Designing an antibody Fv against a Pseudomonas polyhydroxyalkanoic acid system protein

The binder, an antibody Fv, covers a surface made of helices and a neighboring loop on its target, a polyhydroxyalkanoic acid system protein from Pseudomonas. The structures and binding effects described here, however plausible, are computed rather than measured.

Target sequence: MAQEISITRFHALGLELAMDKARALVTDLSQQYGLKHQWSGNNASVKHGLTGITGQLKVAEDELRVYVDLNFLQRALKGLIEAEINKVLDSALT

Starting Fv: VH: EVQLQESGPSLVKPSQTLSLTCSVTGDVINSDYWSWIRKFPGNKLEYMGYIDEDGDTSYHPSLKSRISITRDTSKNQHYLQLSSVTTEDTATYYCANWDKGYWGEGTLVTVSA VL: DIVLTQSPATLSVTPGDSVSLSCRASQSVLFFLHWYQQKSHESPRLLIKYMLILESGIPSRFSGSGSGTDFTLSINSVETEDFGMYFCQQFANEHLTFGGGTKLEIK

Backbone model:
């Protein structure tokens, strides 16, 4: 299934520090929004159970990739969701 | 047309267990979650909890020790049990599929000696 | 729990007036907010999904706006069928909560 949102962020943290920040971010967001999450290697998948919104976070040596699937009605919120993700990534990667 | 209907006793005595059934008829197109919501006298709404497609539940913290939500997928039914009721549990009880905007008609349950 | 504070508690208007109903969340719920109408002796009726999206069959005089913690339901030119209770609901986490409601009544 094609993702509706795909964001790439470059960083210079290296994999180990990027993973530390990504794990903290996923933990914090999961606690705040009741997300179910699962790690597989350097990749996390998350689900907002009440809406069915799912996301993936892929961590690499020099980049983070974020993918979010939206249903048909949620597509109207795409710009809002992208802006929030970018704000969260800006904070996490500084 | 998808319809949800609550059924169960309209009068329950204090300390007893309130048991309600939600029956779904018609096509249920795409819901992972079945919820129970109640409205108190004075128009206050309280979300009680849900059961998902995998049978996992989530309950409002104030009810966690007293509530059970279960389902029978073969009958297309969901069940609410609320133990140790008091007069403060008097409310109209709704079952709902909130992601589709479907609500049952509601059933008034009075808790009275 | 996330507290939703709706104001005013009661809004008295004449048909034809335009109104705005406020819902404020104690912490950010992003866009995870629905608006409902409930008339006497009826079940809640979903009006606006995800703070912005008009539900199918709802008149275009209804609209939603907001950001994170402050949300507004607007009714342009109230009709007599619009009188009743209005609730906001957040679903940002598993512990869904509702606002206390705003009663829209005829002046």
């Amino acid at each position: 299934m094609a993702q509706e949102i795909s964001i790439t962020r470059f960083h210079a943290l290296g994999l180990e520090l990027a993973m530390d920040k990504a794990r903290a971010l996923v933990t914090d967001l999961s606690q705040q929004y009741g997300l179910k999450h699962q790690w597989s290697g350097n990749n996390a998948s998350v689900k907002h159970g009440l809406t069915g919104i799912t996301g993936q976070l892929k961590v690499a040596e020099d980049e983070l990739r974020v993918y979010v699937d939206l249903n048909f009605l949620q597509r109207a919120l795409k710009g809002l969701i992208e802006a929030e993700i970018n704000k969260v990534l800006d904070s996490a990667l500084t | 047309e998808v319809q949800l209907q609550e059924s169960g006793p309209s009068l329950v005595k204090p300390s007893q267990t309130l048991s309600l059934t939600c029956s779904v008829t018609g096509d249920v197109i795409n819901s992972d979650y079945w919820s129970w919501i109640r409205k108190f006298p004075g128009n206050k709404l309280e979300y009680m909890g849900y059961i998902d497609e995998d049978g996992d539940t989530s309950y409002h913290p104030s009810l966690k020790s007293r509530i059970s939500i279960t389902r029978d997928t073969s009958k297309n039914q969901h069940y609410l049990q609320l133990s140790s009721v008091t007069t403060e549990d008097t409310a109209t009880y709704y079952c709902a599929n909130w992601d589709k905007g479907y609500w049952g008609e509601g059933t008034l349950v009075t808790v009275s000696a | 729990d996330i507290v939703l504070t709706q104001s005013p508690a009661t809004l008295s208007v004449t048909p034809g007036d335009s109104v705005s109903l406020s819902c404020r969340a104690s912490q950010s719920v992003l866009f995870f907010l629905h608006w409902y109408q409930q008339k006497s002796h009826e079940s809640p009726r979903l009006l606006i999904k995800y703070m912005l999206i008009l539900e199918s069959g709802i008149p275009s005089r209804f609209s939603g706006s907001g950001s994170g913690t402050d949300f507004t339901l607007s009714i342009n030119s109230v009709e007599t069928e619009d009188f009743g209770m209005y609730f906001c609901q957040q679903f940002a986490n598993e512990h869904l909560t509702f606002g206390g409601g705003t009663k829209l009544e005829i002046k």

Residues are numbered sequentially along each chain. At the start, heavy-chain residues gather around G49 and L50 in the target's loop, while light-chain residues reach from that loop to helical target residues such as Y33, L73, L77 and E84. Each trial alters the parent sequence, meaning the best design so far.

1. True or false: light-chain S to Y at position 28 makes the Fv a weaker binder. False, it is predicted to become stronger. The serine only grazes target Q32 and Y33, whereas the tyrosine lies against target E84 and hydrogen-bonds to it, so its longer reach probably helps. Elsewhere, light-chain F32 gains contact with target Y33, and light-chain Y50 stops packing against target Q74. The change is carried forward.

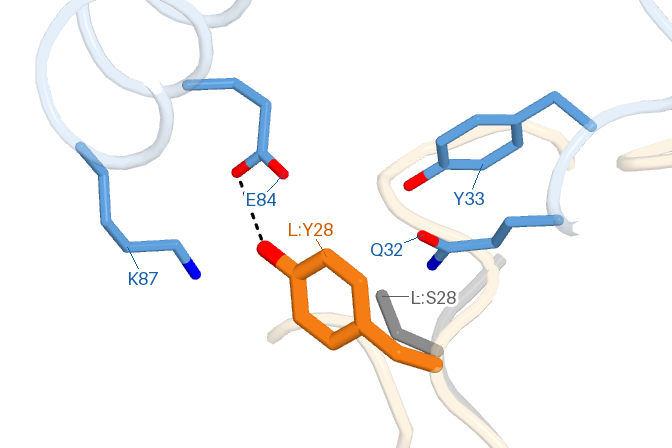
Light-chain S to Y at position 28, with the old side chain gray, the new one orange, and target Q32, Y33, E84 and K87 blue. Each close-up shows one of several predicted models, with close polar atoms joined by dashes; the discussion ignores those that don't recur across predictions.

2. Does heavy-chain Y to D at position 33 sacrifice binding strength? No, predicted strength is preserved. The tyrosine rests on target L50 and the aspartate finds no lasting partner, which suggests that this ring's contact is dispensable. The parent sequence stays.

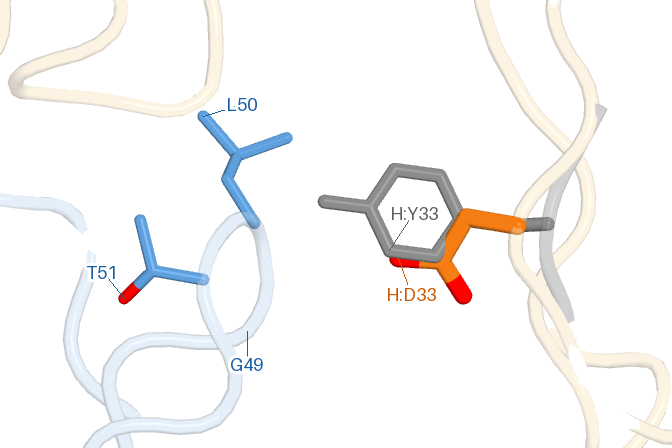
Heavy-chain Y to D at position 33, with target G49, L50 and T51.

3. Does the variant with light-chain L to S at position 52 and F to A at position 91 bind less well than the parent sequence? Yes, it is predicted to bind far less well. Position 52 gives up a faint touch on target L80, and position 91 trades packing against target T51 for glancing contact with H48 and L50. Light-chain K49 and I53 lose target L73, although heavy-chain E53 gains a salt bridge to target K47. Removing the ring may leave a gap, but this trial cannot separate the changes. Both are dropped.

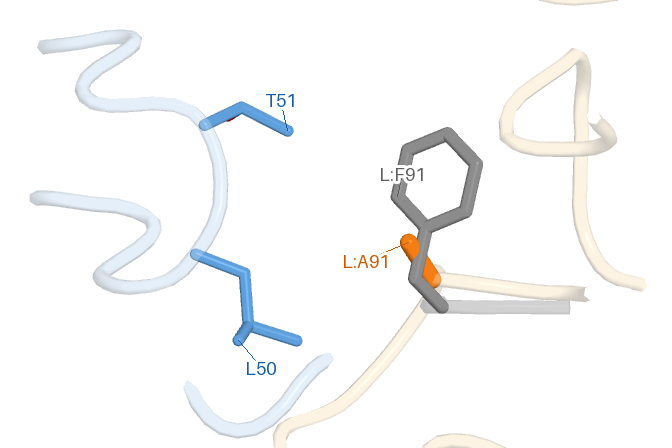
Light-chain F to A at position 91, with target L50 and T51.

4. True or false: heavy-chain Y to I at both positions 33 and 50 weakens binding. False, modelled binding becomes stronger. Both tyrosines lean on target L50; afterward, heavy-chain I33 still does, while heavy-chain I50 only brushes it. Isoleucine is a reasonable neighbor for leucine, but the contacts do not explain the gain. Both changes enter the parent sequence.

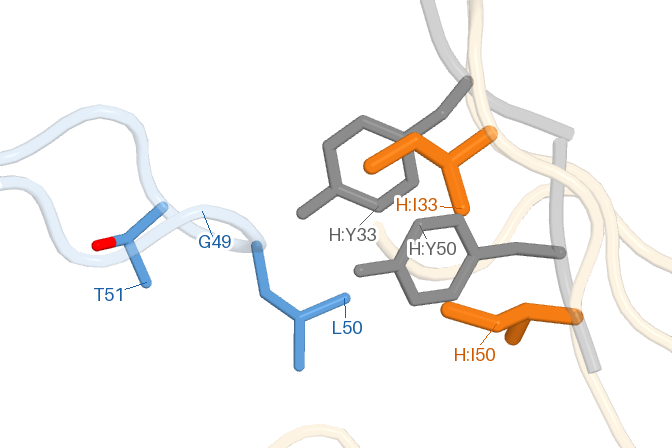
Heavy-chain Y to I at positions 33 and 50, with target G49, L50 and T51.

5. Does heavy-chain W to Y at position 98, with light-chain Y to T at position 50 and N to L at position 93, sacrifice strength? Yes, much of the predicted strength is lost. The Fv sits differently on the target. Heavy-chain position 98 gives up packing against target L50, and a hydrogen bond to its backbone, to meet target L73. Light-chain position 50 keeps target L77 but loses T51, L73 and the hydrogen bond to Q74, while light-chain position 93 moves from target Y33 to L50. No single change can be blamed, and none is kept.

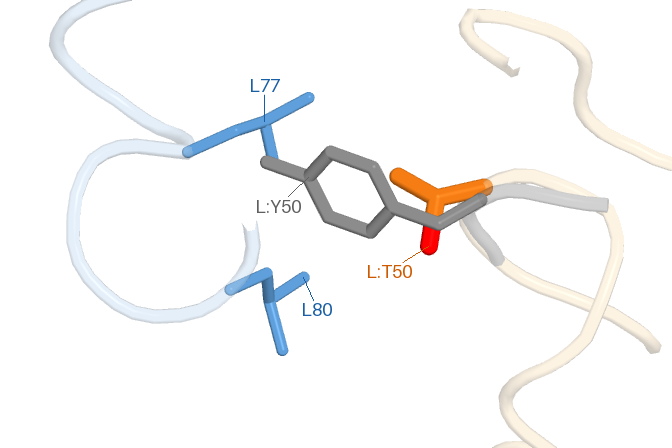
Light-chain Y to T at position 50, with target L77 and L80 and the old binder laid onto the new pose.

6. Does the variant with light-chain F to N at position 91 bind less well than the parent sequence? Yes, far less well in the prediction. The asparagine's backbone hydrogen-bonds to target H48, but the ring's packing against target T51 is gone. Light-chain K49 and I53 also lose target L73, and light-chain Y50 loses its hydrogen bond to target Q74. The phenyl ring therefore seems to help seat the wider interface, and it stays.

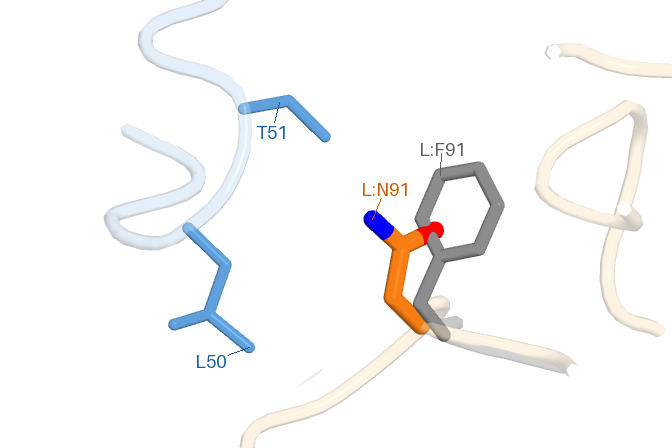
Light-chain F to N at position 91, with target L50 and T51.

7. True or false: light-chain Y to K at position 28, L to F at position 30 and I to K at position 53 together weaken binding. True, predicted binding becomes much weaker. Position 28 exchanges its hydrogen bonds to target Q32 and E84, and its packing, for a salt bridge to E84. Position 30 keeps target E84 but loses Y33. Light-chain K53 only skims target L73, where isoleucine covers L73, A76 and L77, and light-chain K49 loses L73 too. A charge beside this nonpolar patch is a plausible but unisolated cause. All are discarded.

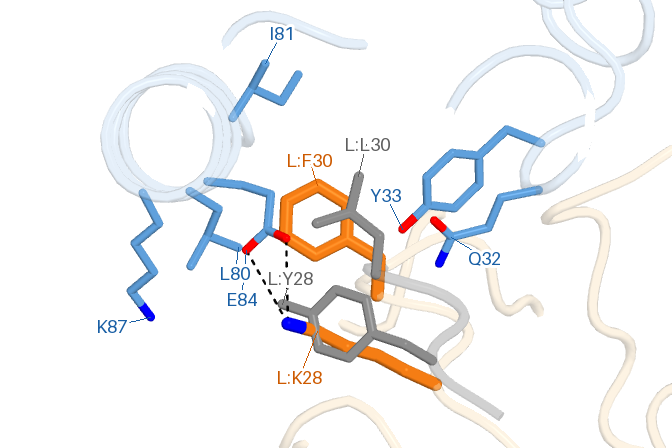
Light-chain Y to K at position 28 and L to F at position 30, with target Q32, Y33, L80, I81, E84 and K87.

8. Do light-chain F to W at position 31 and F to L at position 91 sacrifice strength? Yes, a large loss is predicted. In the parent sequence, light-chain F31 nestles among target L77, L80 and I81, and light-chain F91 meets target T51. The variant cannot be placed reliably on the target, so its contacts are unknown and offer no explanation. Neither change is kept.

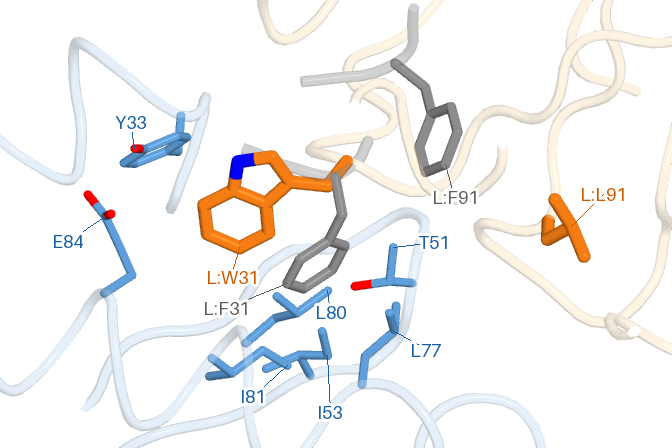
Light-chain F to W at position 31 and F to L at position 91, with target residues including T51, L77, L80 and I81.

9. Does the variant with heavy-chain I to Y at position 50, plus light-chain I to L at position 53 and L to I at position 96, bind less well than the parent sequence? No, it is predicted to bind better. The restored tyrosine turns a faint touch on target L50 into packing, while heavy-chain W98 eases off that residue. Light-chain L53 still covers target L73, A76 and L77, and light-chain I96 still meets target L50. A closer nonpolar fit may be responsible, though the credit belongs to the group. All three are carried forward.

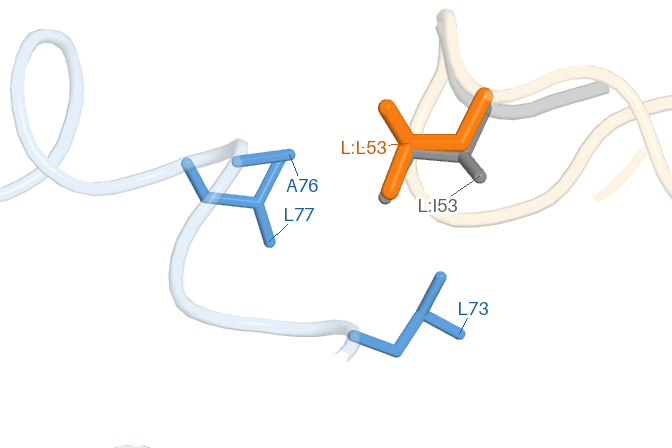
Light-chain I to L at position 53, with target L73, A76 and L77.

10. True or false: heavy-chain E to I at position 53 with light-chain V to I at position 29 weakens binding. False; computed binding barely shifts. The first loses a slight touch on target K47, the second gains one on target Y33, and light-chain Y50 stops packing against target Q74. Both changed positions appear peripheral, and the parent sequence stands.

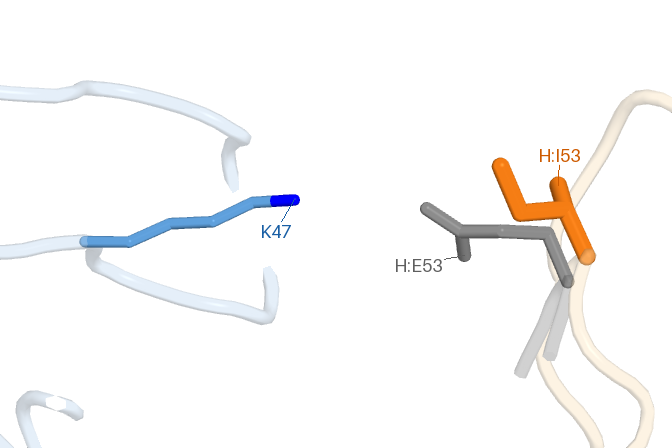
Heavy-chain E to I at position 53, with target K47.

11. Does heavy-chain V to S at position 28 sacrifice strength? No, strength is expected to hold. Neither residue makes lasting contact with the target, and light-chain Y50 again loses its packing against target Q74 at no evident cost. The change is not adopted.

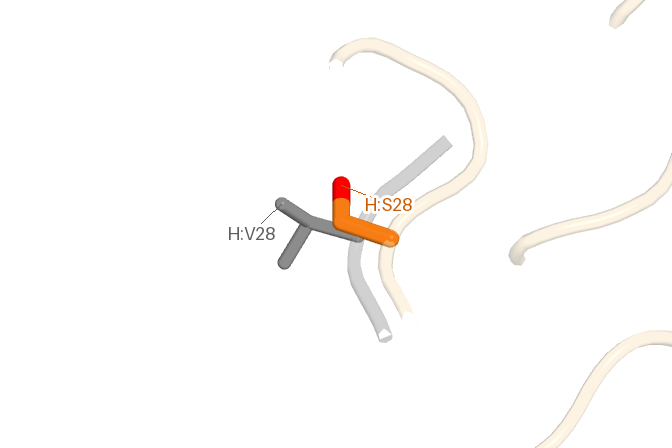
Heavy-chain V to S at position 28, with no target residue close enough to draw.

12. Does the variant with light-chain L to W at position 30 and F to Y at position 91 bind less well than the parent sequence? Yes, less well as modelled. Position 30 keeps target E84, and position 91 keeps target T51 while adding a backbone hydrogen bond to H48. Heavy-chain W98 regains its hold on target L50, but light-chain F32 loses target Y33. Extra bulk may disturb that neighboring ring, though the contacts give no clear cause. Both changes are dropped.

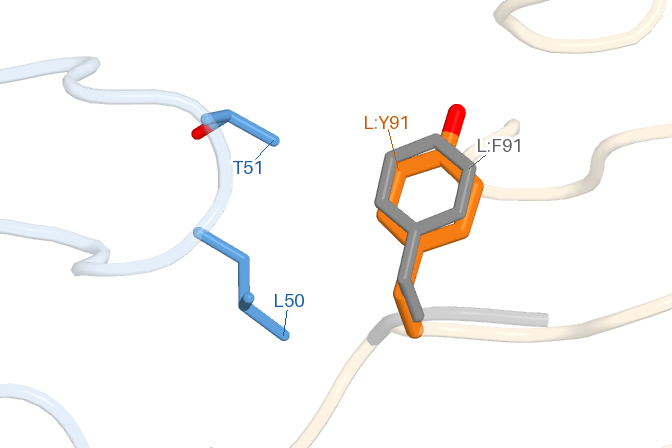
Light-chain F to Y at position 91, with target L50 and T51.

13. True or false: heavy-chain N to T at position 30 makes a weaker binder. False; predicted binding hardly moves. Neither side chain engages the target, which probably explains the indifference. The parent sequence is unchanged.

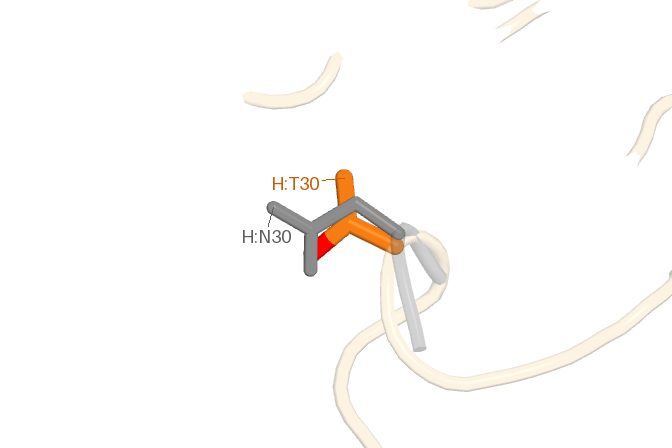
Heavy-chain N to T at position 30, with no target residue near enough to show.

14. Do heavy-chain V to S at position 28 and W to L at position 98, with light-chain V to I at position 29, sacrifice strength? No, modelled strength is preserved. Heavy-chain position 28 stays clear of the target, and W98 only grazes target L50 in this parent sequence, so there seems little to lose when leucine lets go. Light-chain I29 brushes target Y33, light-chain Y28 gains a backbone hydrogen bond to target Q32, and light-chain Y50 loses packing against target Q74. The changes are set aside.

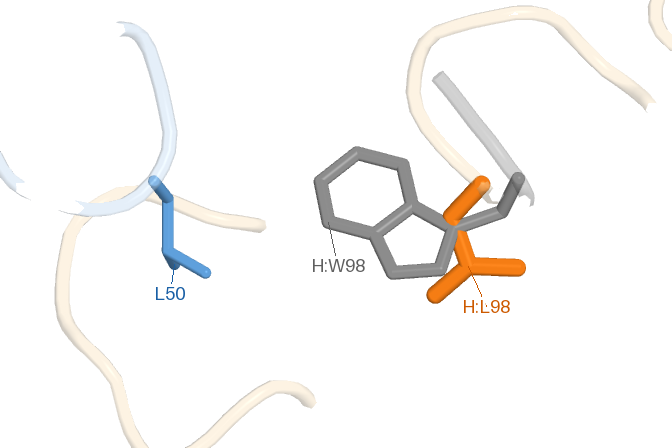
Heavy-chain W to L at position 98, with target L50.

15. Does the variant with light-chain Y to N at position 28, F to L at position 32 and A to Y at position 92 bind less well than the parent sequence? Yes, it is expected to bind far less well. Position 28 loses target E84 and K87, and position 32 loses target Y33 and only skims H48 and T51. Position 92 keeps target Y33 and gains Q32, but forfeits its backbone hydrogen bond to H48. Light-chain K49 also leaves target L73. New heavy-chain contacts with target G49, K36 and K47, including salt bridges, apparently cannot compensate. None of the changes is kept.

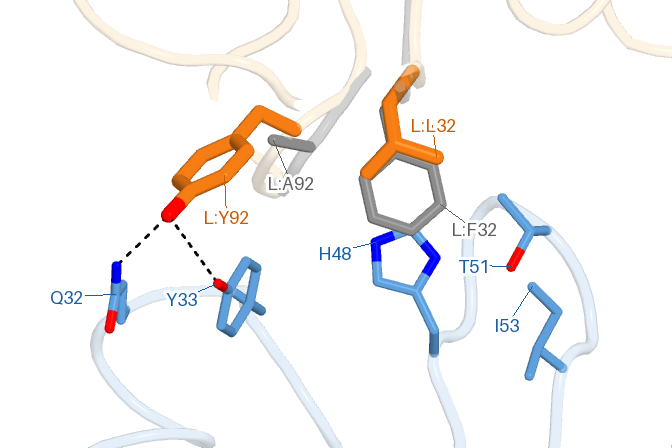
Light-chain A to Y at position 92 and F to L at position 32, with target Q32, Y33, H48, T51 and I53.

16. True or false: light-chain F to Y at position 31 weakens binding. True, it is predicted to become far weaker. The ring still meets target L77 and I81 but loses L80. Tyrosine adds only a hydroxyl, which is probably costly to bury among nonpolar side chains that offer no hydrogen-bond partner. The phenylalanine stays.

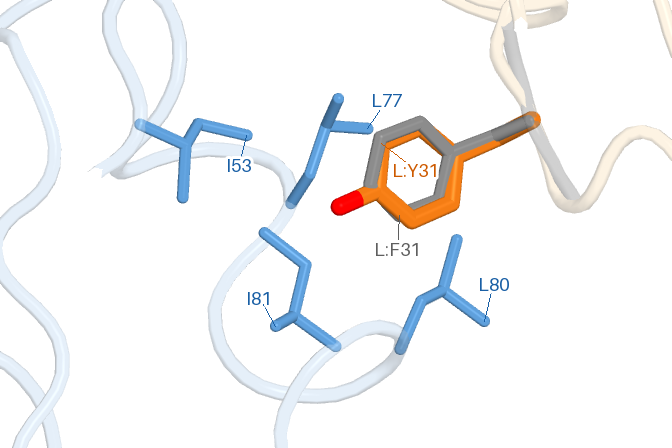
Light-chain F to Y at position 31, with target I53, L77, L80 and I81.

17. Does light-chain F to N at position 32 sacrifice strength? Yes, predicted strength falls. The phenylalanine presses against target Y33, H48 and T51, while the smaller, polar asparagine only grazes Y33 and T51, probably leaving the space underfilled. Heavy-chain W98 regains packing and a hydrogen bond at target L50, and light-chain Y50 loses packing against target Q74. The change is discarded.

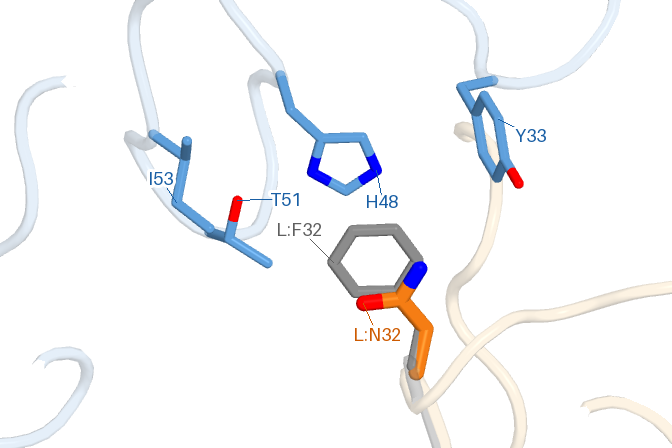
Light-chain F to N at position 32, with target Y33, H48, T51 and I53.

The best design overall comes from trial 9. It has a confidently modelled interface and is predicted to bind far better than the starting Fv, from which it differs by heavy-chain I33 and light-chain Y28, L53 and I96.

Final Fv: VH: EVQLQESGPSLVKPSQTLSLTCSVTGDVINSDIWSWIRKFPGNKLEYMGYIDEDGDTSYHPSLKSRISITRDTSKNQHYLQLSSVTTEDTATYYCANWDKGYWGEGTLVTVSA VL: DIVLTQSPATLSVTPGDSVSLSCRASQYVLFFLHWYQQKSHESPRLLIKYMLLLESGIPSRFSGSGSGTDFTLSINSVETEDFGMYFCQQFANEHITFGGGTKLEIK

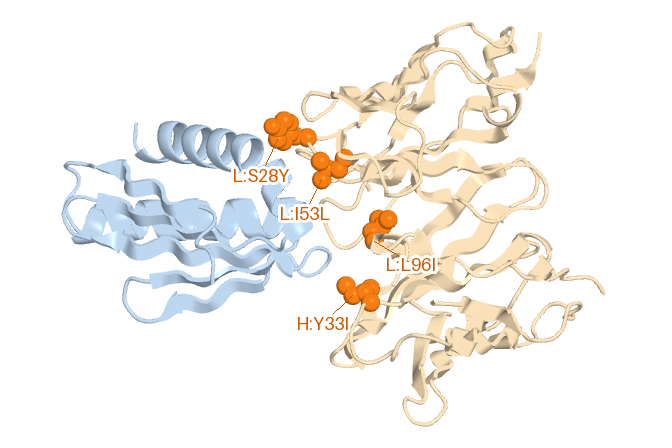
The final complex, with the target pale blue, the binder pale orange, and side chains that differ from the start as orange spheres.

The predictions favor an interface carried mainly by light-chain phenylalanines: F31 against target L77, L80 and I81, F32 against target Y33, H48 and T51, and F91 against target T51. They also favor a tyrosine at light-chain position 28 that can hydrogen-bond to target E84 and K87. Single changes support each of these choices. Evidence from grouped changes more tentatively favors an aliphatic residue at light-chain position 53 over target L73, A76 and L77, a tyrosine at light-chain position 50 reaching target Q74, and heavy-chain I33 and Y50 with light-chain I96 around target L50.

The changes tried at heavy-chain positions 28, 30 and 53 and light-chain position 29 appear to matter little. The predictions argue against a hydroxyl on the ring at light-chain position 31, small polar residues at light-chain positions 32 and 91, and trading nonpolar packing for extra salt bridges or hydrogen bonds.